Mutating a nanobody against Wolbachia ribosomal protein uL18

The target was large ribosomal subunit protein uL18 from Wolbachia.

Target sequence: MRRLYNFLSNYERRKIRNRKKLNGNFRISLFKSNRHFYAQLIDDTKSITLTSASTLDPKIRDACKSKVNANSVRQVASLMAERLSGVKLDQQIIFDCGAYKYTGVISQFAEVLRNAGLRF

Starting nanobody, numbered sequentially along its chain: QVQLVESGGGLVQAGGSLRLSCAASGFTVSTRNMGWYRQAPGKEREFVAAILGNVDLTYYADSVKGRFTISRDNAKNTVYLQMNSLKPEDTAVYYCAVFRGLSFRNADAVAYWGQGTQVTVSS

Predicted starting complex, target first:
């Protein structure tokens, strides 16, 4: 870790340092393509997906119209919040935007979840 | 000290309407996820509706969607449940709840319960 850390960009070092500060076992993981947006809640200790939502979900697919924009991302966030409402959220949650910047649709998705009472 | 006081319950004919109120003290309703549970005789408490504190999102149990509406009045520090098209199976004690966070469909995640108000729907 120390030697690898020395070769990383400032962005990558900051990401590793921030993850080390949060001793959480749950992670919100995002994946974005040109047409679709995906979110998962992952239990890192068990290596399983606890729940997920995406623009491909039949409940919102027609409303999202195979586009990644503010409307479709808000649809995914609302559906994700509904599904999270049935999960026992008893561990620290890390919002893992990976290599994406925390702007645009990424920040819009995160803000809906944060305002819904998810702490990350 | 958190307190939740429900009111508006009573006896109503099938097809009728009631509005339940949950007056809160000790916190501001707009800052908390809140909602309603109900308990029919011989059954466990079940989720009815939630309203999220910092975002305009509401959620409902499938059995009440389209008939019930949850809302809040920040000036009165009160959450409401408007119940329309009532059916005999809606008969229950209705509890106002403050949720610890987003896990509002699990009764174990309720931080504070009200005392409950009886709703009886006759056929």
């Amino acid at each position: 870790m120390r030697r690898l850390y020395n070769f990383l960009s400032n962005y990558e070092r900051r990401k590793i340092r921030n993850r080390k500060k949060l001793n959480g076992n749950f992670r919100i993981s995002l994946f974005k393509s040109n047409r679709h947006f995906y979110a998962q809640l992952i239990d890192d200790t068990k290596s399983i997906t606890l729940t997920s939502a995406s623009t491909l979900d039949p409940k919102i697919r027609d409303a999202c119209k195979s586009k990644v924009n503010a409307n479709s991302v808000r649809q995914v966030a609302s559906l994700m919040a509904e599904r999270l409402s049935g999960v026992k959220l008893d561990q620290q949650i890390i919002f893992d935007c990976g290599a994406y910047k925390y702007t645009g649709v990424i920040s819009q998705f995160a803000e809906v979840l944060r305002n819904a009472g998810l702490r990350f | 000290q958190v307190q939740l006081v429900e009111s508006g319950g009573g006896l109503v004919q099938a097809g009728g309407s009631l509005r339940l109120s949950c007056a809160a003290s000790g916190f501001t309703v707009s800052t908390r996820n809140m909602g309603w549970y109900r308990q029919a005789p011989g059954k466990e408490r079940e989720f009815v509706a939630a309203i999220l504190g910092n975002v305009d999102l509401t959620y409902y149990a499938d059995s009440v969607k389209g008939r019930f509406t949850i809302s809040r009045d920040n000036a009165k520090n009160t959450v409401y449940l408007q119940m329309n098209s009532l059916k005999p199976e809606d008969t229950a004690v209705y509890y106002c709840a403050v949720f610890r966070g987003l896990s509002f469909r699990n009764a174990d995640a309720v931080a504070y319960w009200g005392q409950g108000t009886q709703v009886t729907v006759s056929s």

All structures and outcomes described here were computed by a model, and none was measured in an experiment.

With phenylalanine in place of the nanobody's Tyr59, predicted binding worsened greatly. This CDR2 tyrosine had hydrogen-bonded to the backbone of target Ser78 and rested against Glu82, whereas the variant could not be placed reliably on the target. Phenylalanine keeps the ring and lacks only the hydroxyl, which suggested that the hydrogen bond helped anchor the loop. The starting sequence remained the working design.

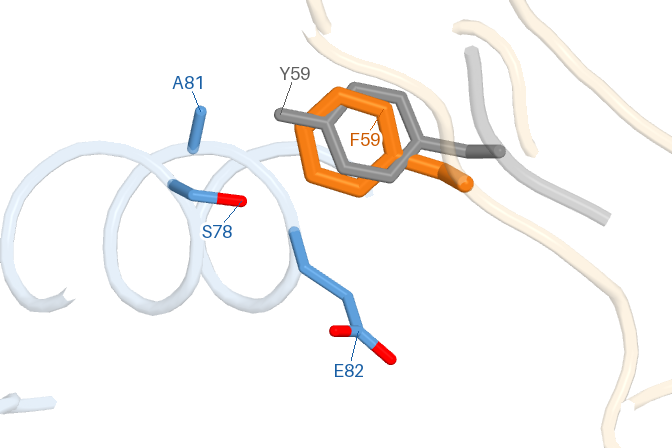
Phenylalanine in place of Tyr59, with the old side chain in gray, the new one in orange, and target Ser78, Ala81 and Glu82 in blue. Dashes in these pictures mark polar contacts in a single prediction; the text counts only contacts that most of the models share.

Upon putting leucine in place of both Asn33 and Asn54 and asparagine in place of Leu102, the complex was predicted to form far less readily. Binder Asn33, in CDR1, had hydrogen-bonded to the backbone of target Ala116, and binder Asn54, in CDR2, had lain against Asn115. In CDR3, Leu102 had covered a nonpolar patch made of target Ala81, Leu84, Ala116 and Leu118. No dependable pose emerged, and the variant was dropped. Losing the hydrogen bond or bringing an amide onto that patch could each have been responsible.

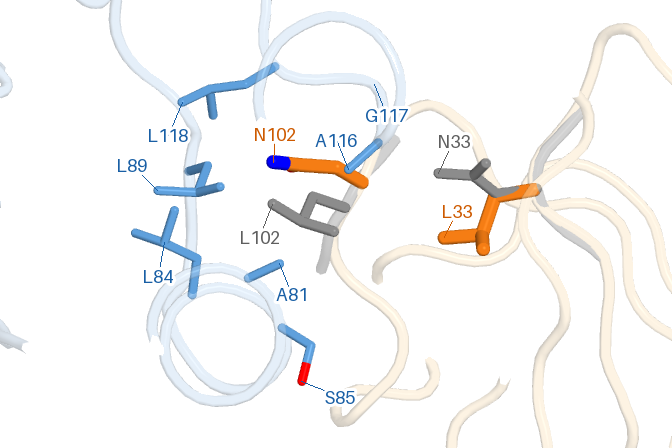
Asparagine in place of Leu102 and leucine in place of Asn33, laid onto the earlier pose near target Ala81, Leu84, Ala116 and Leu118.

With leucine in place of Ser103, the modelled interface was much less stable. This CDR3 serine had hydrogen-bonded to the backbone of Val87, in a target loop, and the variant had no well-defined binding position. Leucine is bulkier and has no side-chain donor, so it probably suited this site poorly. The serine stayed.

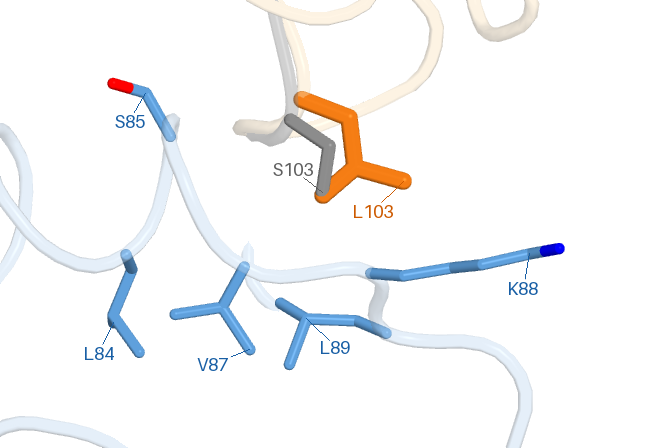
Leucine in place of Ser103, with target Leu84, Ser85, Val87, Lys88 and Leu89.

The next variant had threonine in place of Ser103, which hurt predicted binding, though less severely. Again the pose was uncertain. Threonine retains a hydroxyl that might reach the backbone of target Val87, but adds a methyl branch. Together, the two substitutions suggested that small size mattered here as well as polarity, and the working design was unchanged.

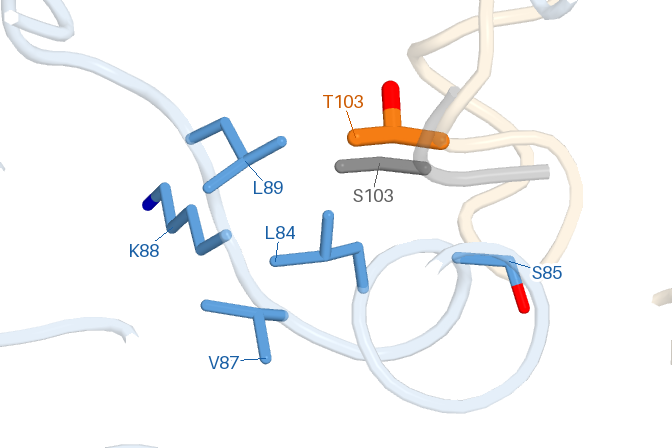
Threonine in place of Ser103, with target Leu84, Ser85, Val87, Lys88 and Leu89.

Given tyrosine in place of both Asn33 and Leu102, serine in place of Asn54 and histidine in place of Phe104, the variant was expected to fall far short of the working design. Binder Phe104, in CDR3, had leaned on target Ser85 and shared a backbone hydrogen bond with it. With no trustworthy pose, the cause could not be isolated, although two new rings may have crowded the surface around target Ala116. None of these mutations was kept.

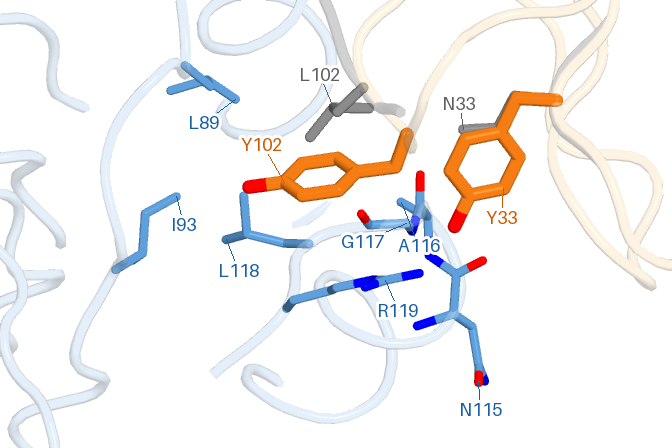
Tyrosine in place of Leu102 and of Asn33, laid onto the earlier pose near target Asn115, Ala116, Gly117 and Leu118.

With glycine in place of Asn54, predicted binding held about steady. The asparagine had packed against target Asn115, which glycine only grazed. Since removing the side chain cost so little, that contact appeared dispensable. The working design retained its asparagine.

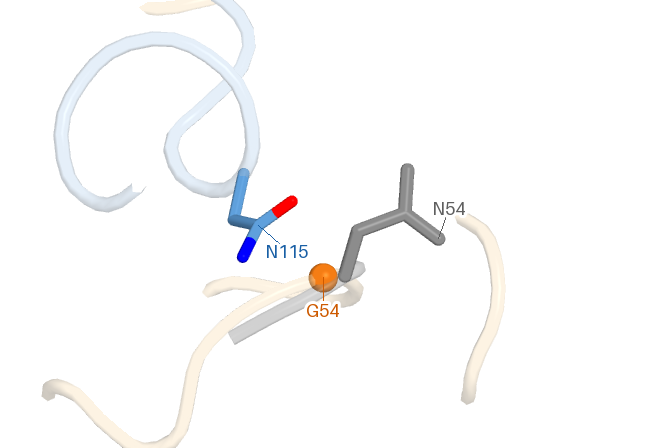
Glycine in place of Asn54, with target Asn115.

Upon introducing tyrosine in place of Asn54, isoleucine in place of Ser103, threonine in place of Phe104 and methionine in place of Asn106, the complex was predicted to form much less readily. Binder Asn106, in CDR3, had hydrogen-bonded to the backbone of target Gly86. Neither methionine nor isoleucine can donate a side-chain hydrogen bond, so the variant may have lost its hold on the target backbone at Gly86 and Val87. It gave no reliable pose to test this idea and was set aside.

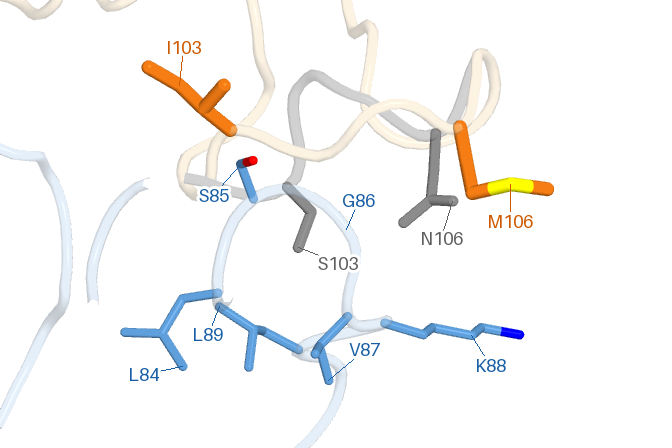
Isoleucine in place of Ser103 and methionine in place of Asn106, laid onto the earlier pose near target Ser85, Gly86, Val87 and Lys88.

With phenylalanine in place of Leu57, the modelled interface was far more stable. The CDR2 leucine had merely brushed target Ser78 and Val112. The ring packed against both and against Arg74, all helical residues, while binder Tyr59 gained a further hydrogen bond to target Ser78. The broad aromatic face probably filled space that leucine had left open. This variant became the working design.

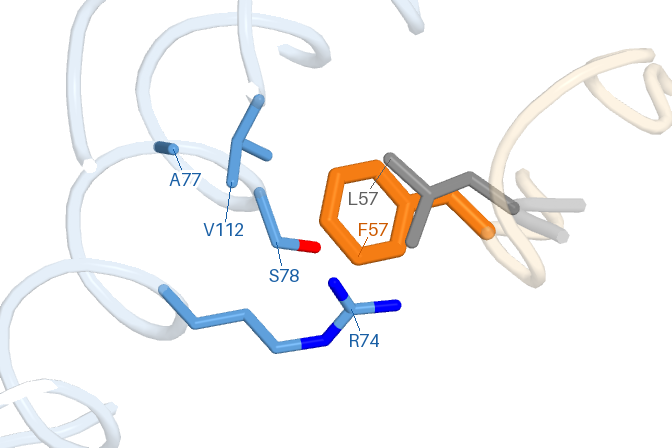
Phenylalanine in place of Leu57, with target Arg74, Ala77, Ser78 and Val112.

Next came tyrosine in place of Phe104, which hurt predicted binding badly. Both rings lay against target Ser85, so the contacts did not explain the loss. The phenylalanine stayed.

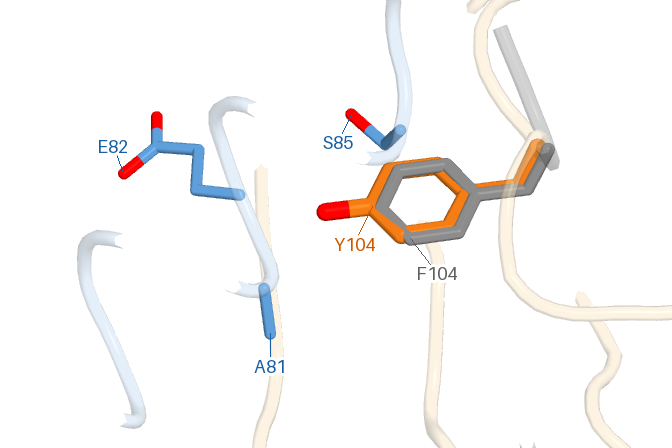
Tyrosine in place of Phe104, with target Ala81, Glu82 and Ser85.

Given lysine in place of Asn54, tryptophan in place of Phe104, arginine in place of Asn106 and glycine in place of Ala109, the variant was expected to surpass the working design. The tryptophan extended the packing from target Ser85 to Ala81 and hydrogen-bonded to Ser85. Binder Asn106 had by now only skimmed target Ser85 and Lys88, whereas arginine lay along Gly86, Val87 and Lys88, despite sharing the lysine's positive charge. Binder Lys54 still met target Asn115, binder Leu102 additionally reached Ser85 and Gly117, and position 109 made no lasting contact. Broader CDR3 coverage was a plausible explanation, though no single mutation could be credited. All four were carried forward.

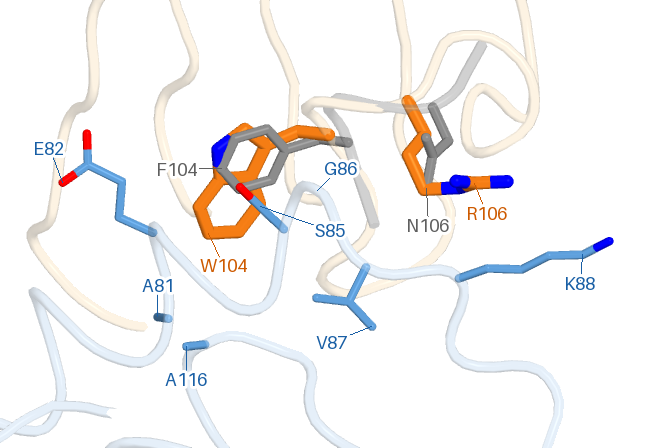
Arginine in place of Asn106 and tryptophan in place of Phe104, with target Ala81, Ser85, Gly86, Val87 and Lys88.

With serine in place of Asp56, phenylalanine in place of both Gly101 and Leu102, and tyrosine in place of Arg106, predicted binding worsened sharply. Binder Asp56, in CDR2, had only lightly touched target Arg74, as had binder Gly101, in CDR3, with Ala116 and Gly117. The variant found no convincing pose and was discarded. Adjacent rings may have overfilled the site that leucine had occupied, but the other mutations could also have contributed.

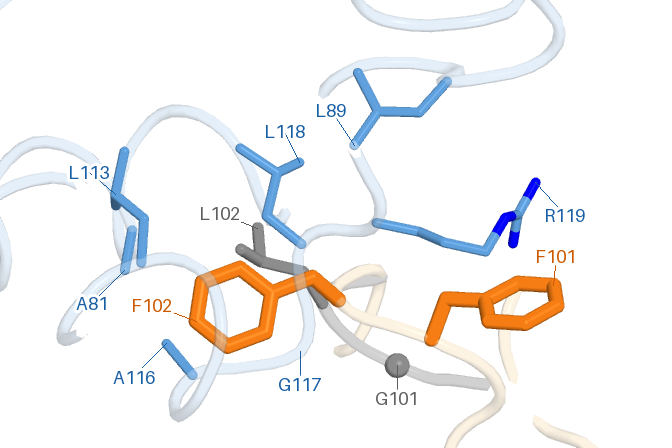
Phenylalanine in place of Leu102 and of Gly101, laid onto the earlier pose near target Ala81, Ala116, Gly117 and Leu118.

Upon putting glutamate in place of Lys54, alanine in place of Gly101 and proline in place of Arg106, the complex was predicted to form far less readily. Its geometry was uncertain. The mutations reversed the charge beside target Asn115 and removed the long side chain lying along target Gly86 to Lys88. Proline and the loss of glycine may also have restricted the shape of CDR3. The working design stood.

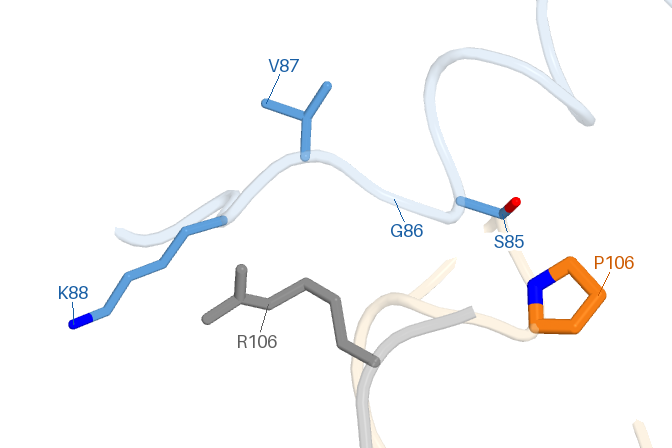
Proline in place of Arg106, laid onto the earlier pose near target Ser85, Gly86, Val87 and Lys88.

With arginine in place of Lys54, isoleucine in place of Leu102 and aspartate in place of Ala111, the modelled interface was more stable. Isoleucine gave up contact with target Ser85 but kept Ala81, Leu84, Ala116, Gly117 and Leu118, and its backbone now hydrogen-bonded to that of Gly117. Binder Arg54 still rested on target Asn115, and position 111 had no steady contact. The close approach of like charges between binder Arg106 and target Lys88 also disappeared. A better-seated CDR3 may have accounted for the gain, which could not be divided among the mutations. All three entered the working design.

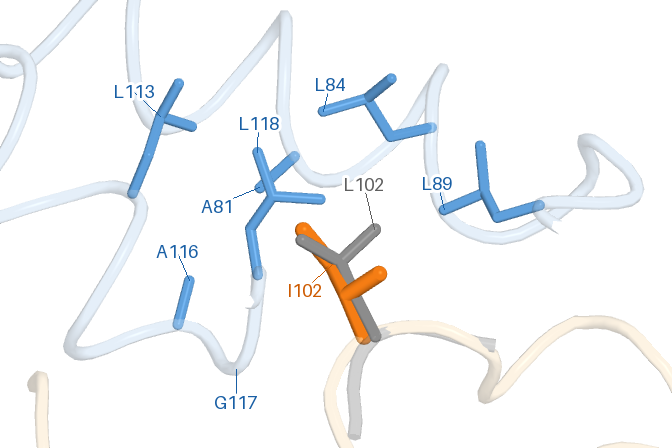
Isoleucine in place of Leu102, with target Ala81, Leu84, Ala116, Gly117 and Leu118.

Another variant had serine in place of Arg54, isoleucine in place of Tyr59 and threonine in place of Ser103, which together hurt predicted binding severely. No credible pose remained. Isoleucine could not reproduce the tyrosine's hydrogen bonds to target Ser78. Binder Ser103 had by then only grazed target Ser85, but threonine there had already been unfavorable alone. Either change might have contributed, and the variant was dropped.

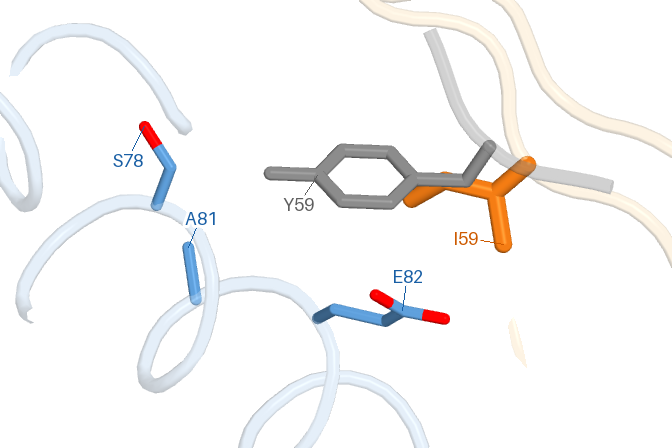
Isoleucine in place of Tyr59, with target Ser78, Ala81 and Glu82.

Given serine in place of Trp104, the variant was expected to fall short of the working design. Tryptophan had covered target Ala81 and Ser85 and hydrogen-bonded to the latter, whereas serine scarcely reached Ser85. Binder Tyr59 picked up contact with target Ala81 but lost a hydrogen bond to Ser78. The indole thus seemed to supply packing and support its neighbor, although the earlier tyrosine result showed that not every ring would serve. Tryptophan was retained.

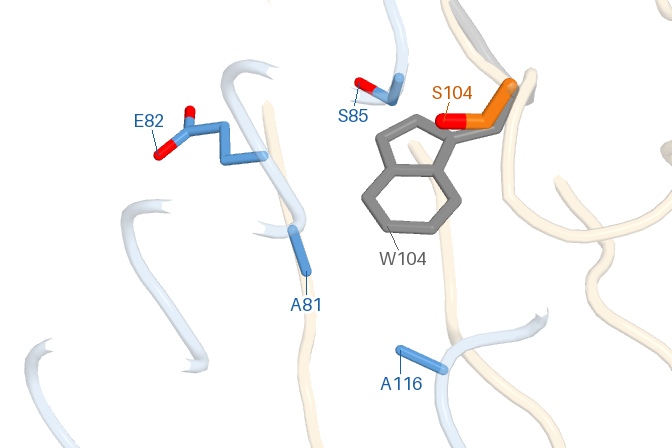
Serine in place of Trp104, with target Ala81, Glu82, Ser85 and Ala116.

The best design overall carried Arg54, Phe57, Ile102, Trp104, Arg106, Gly109 and Asp111. It had a confidently modelled interface and was predicted to bind far better than the starting nanobody.

Final sequence: QVQLVESGGGLVQAGGSLRLSCAASGFTVSTRNMGWYRQAPGKEREFVAAILGRVDFTYYADSVKGRFTISRDNAKNTVYLQMNSLKPEDTAVYYCAVFRGISWRRADGVDYWGQGTQVTVSS

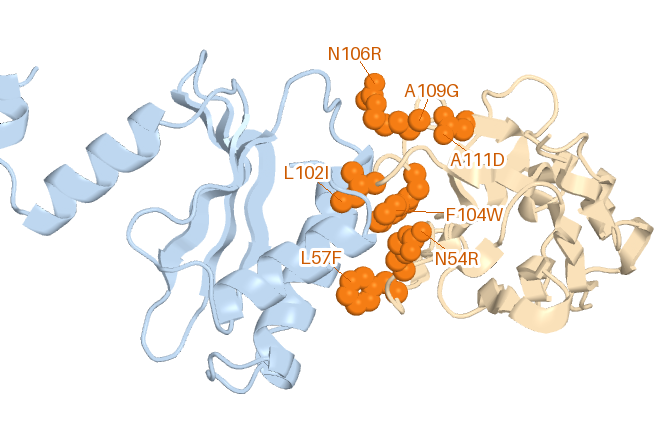
The whole final complex, with the target in pale blue, the binder in pale orange, and side chains that differ from the start as orange spheres.

The predictions favored a binder that combined nonpolar packing with hydrogen bonds to the target's backbone. In CDR2, they favored phenylalanine at 57 against target Arg74, Ser78 and Val112, and tyrosine at 59 with its hydroxyl available to Ser78. In CDR3, they favored a branched aliphatic residue at 102 on the patch around target Leu84 and Leu118, serine at 103, and tryptophan at 104 over target Ala81 and Ser85. Binder Arg105, never mutated, hydrogen-bonded to target Glu82 and Ser85, while binder Arg106 lay against Gly86 and Lys88. Binder Asn33, Leu52 and Val55 held target Ala116, and position 54 accepted side chains from glycine to arginine.

The predictions disfavored removing the hydroxyl at binder position 59, enlarging 103, and placing tyrosine or serine at 104. Replacing Asn33 or Gly101, putting a polar or aromatic residue at 102, and placing proline at 106 also looked risky, though these were seen only alongside other mutations.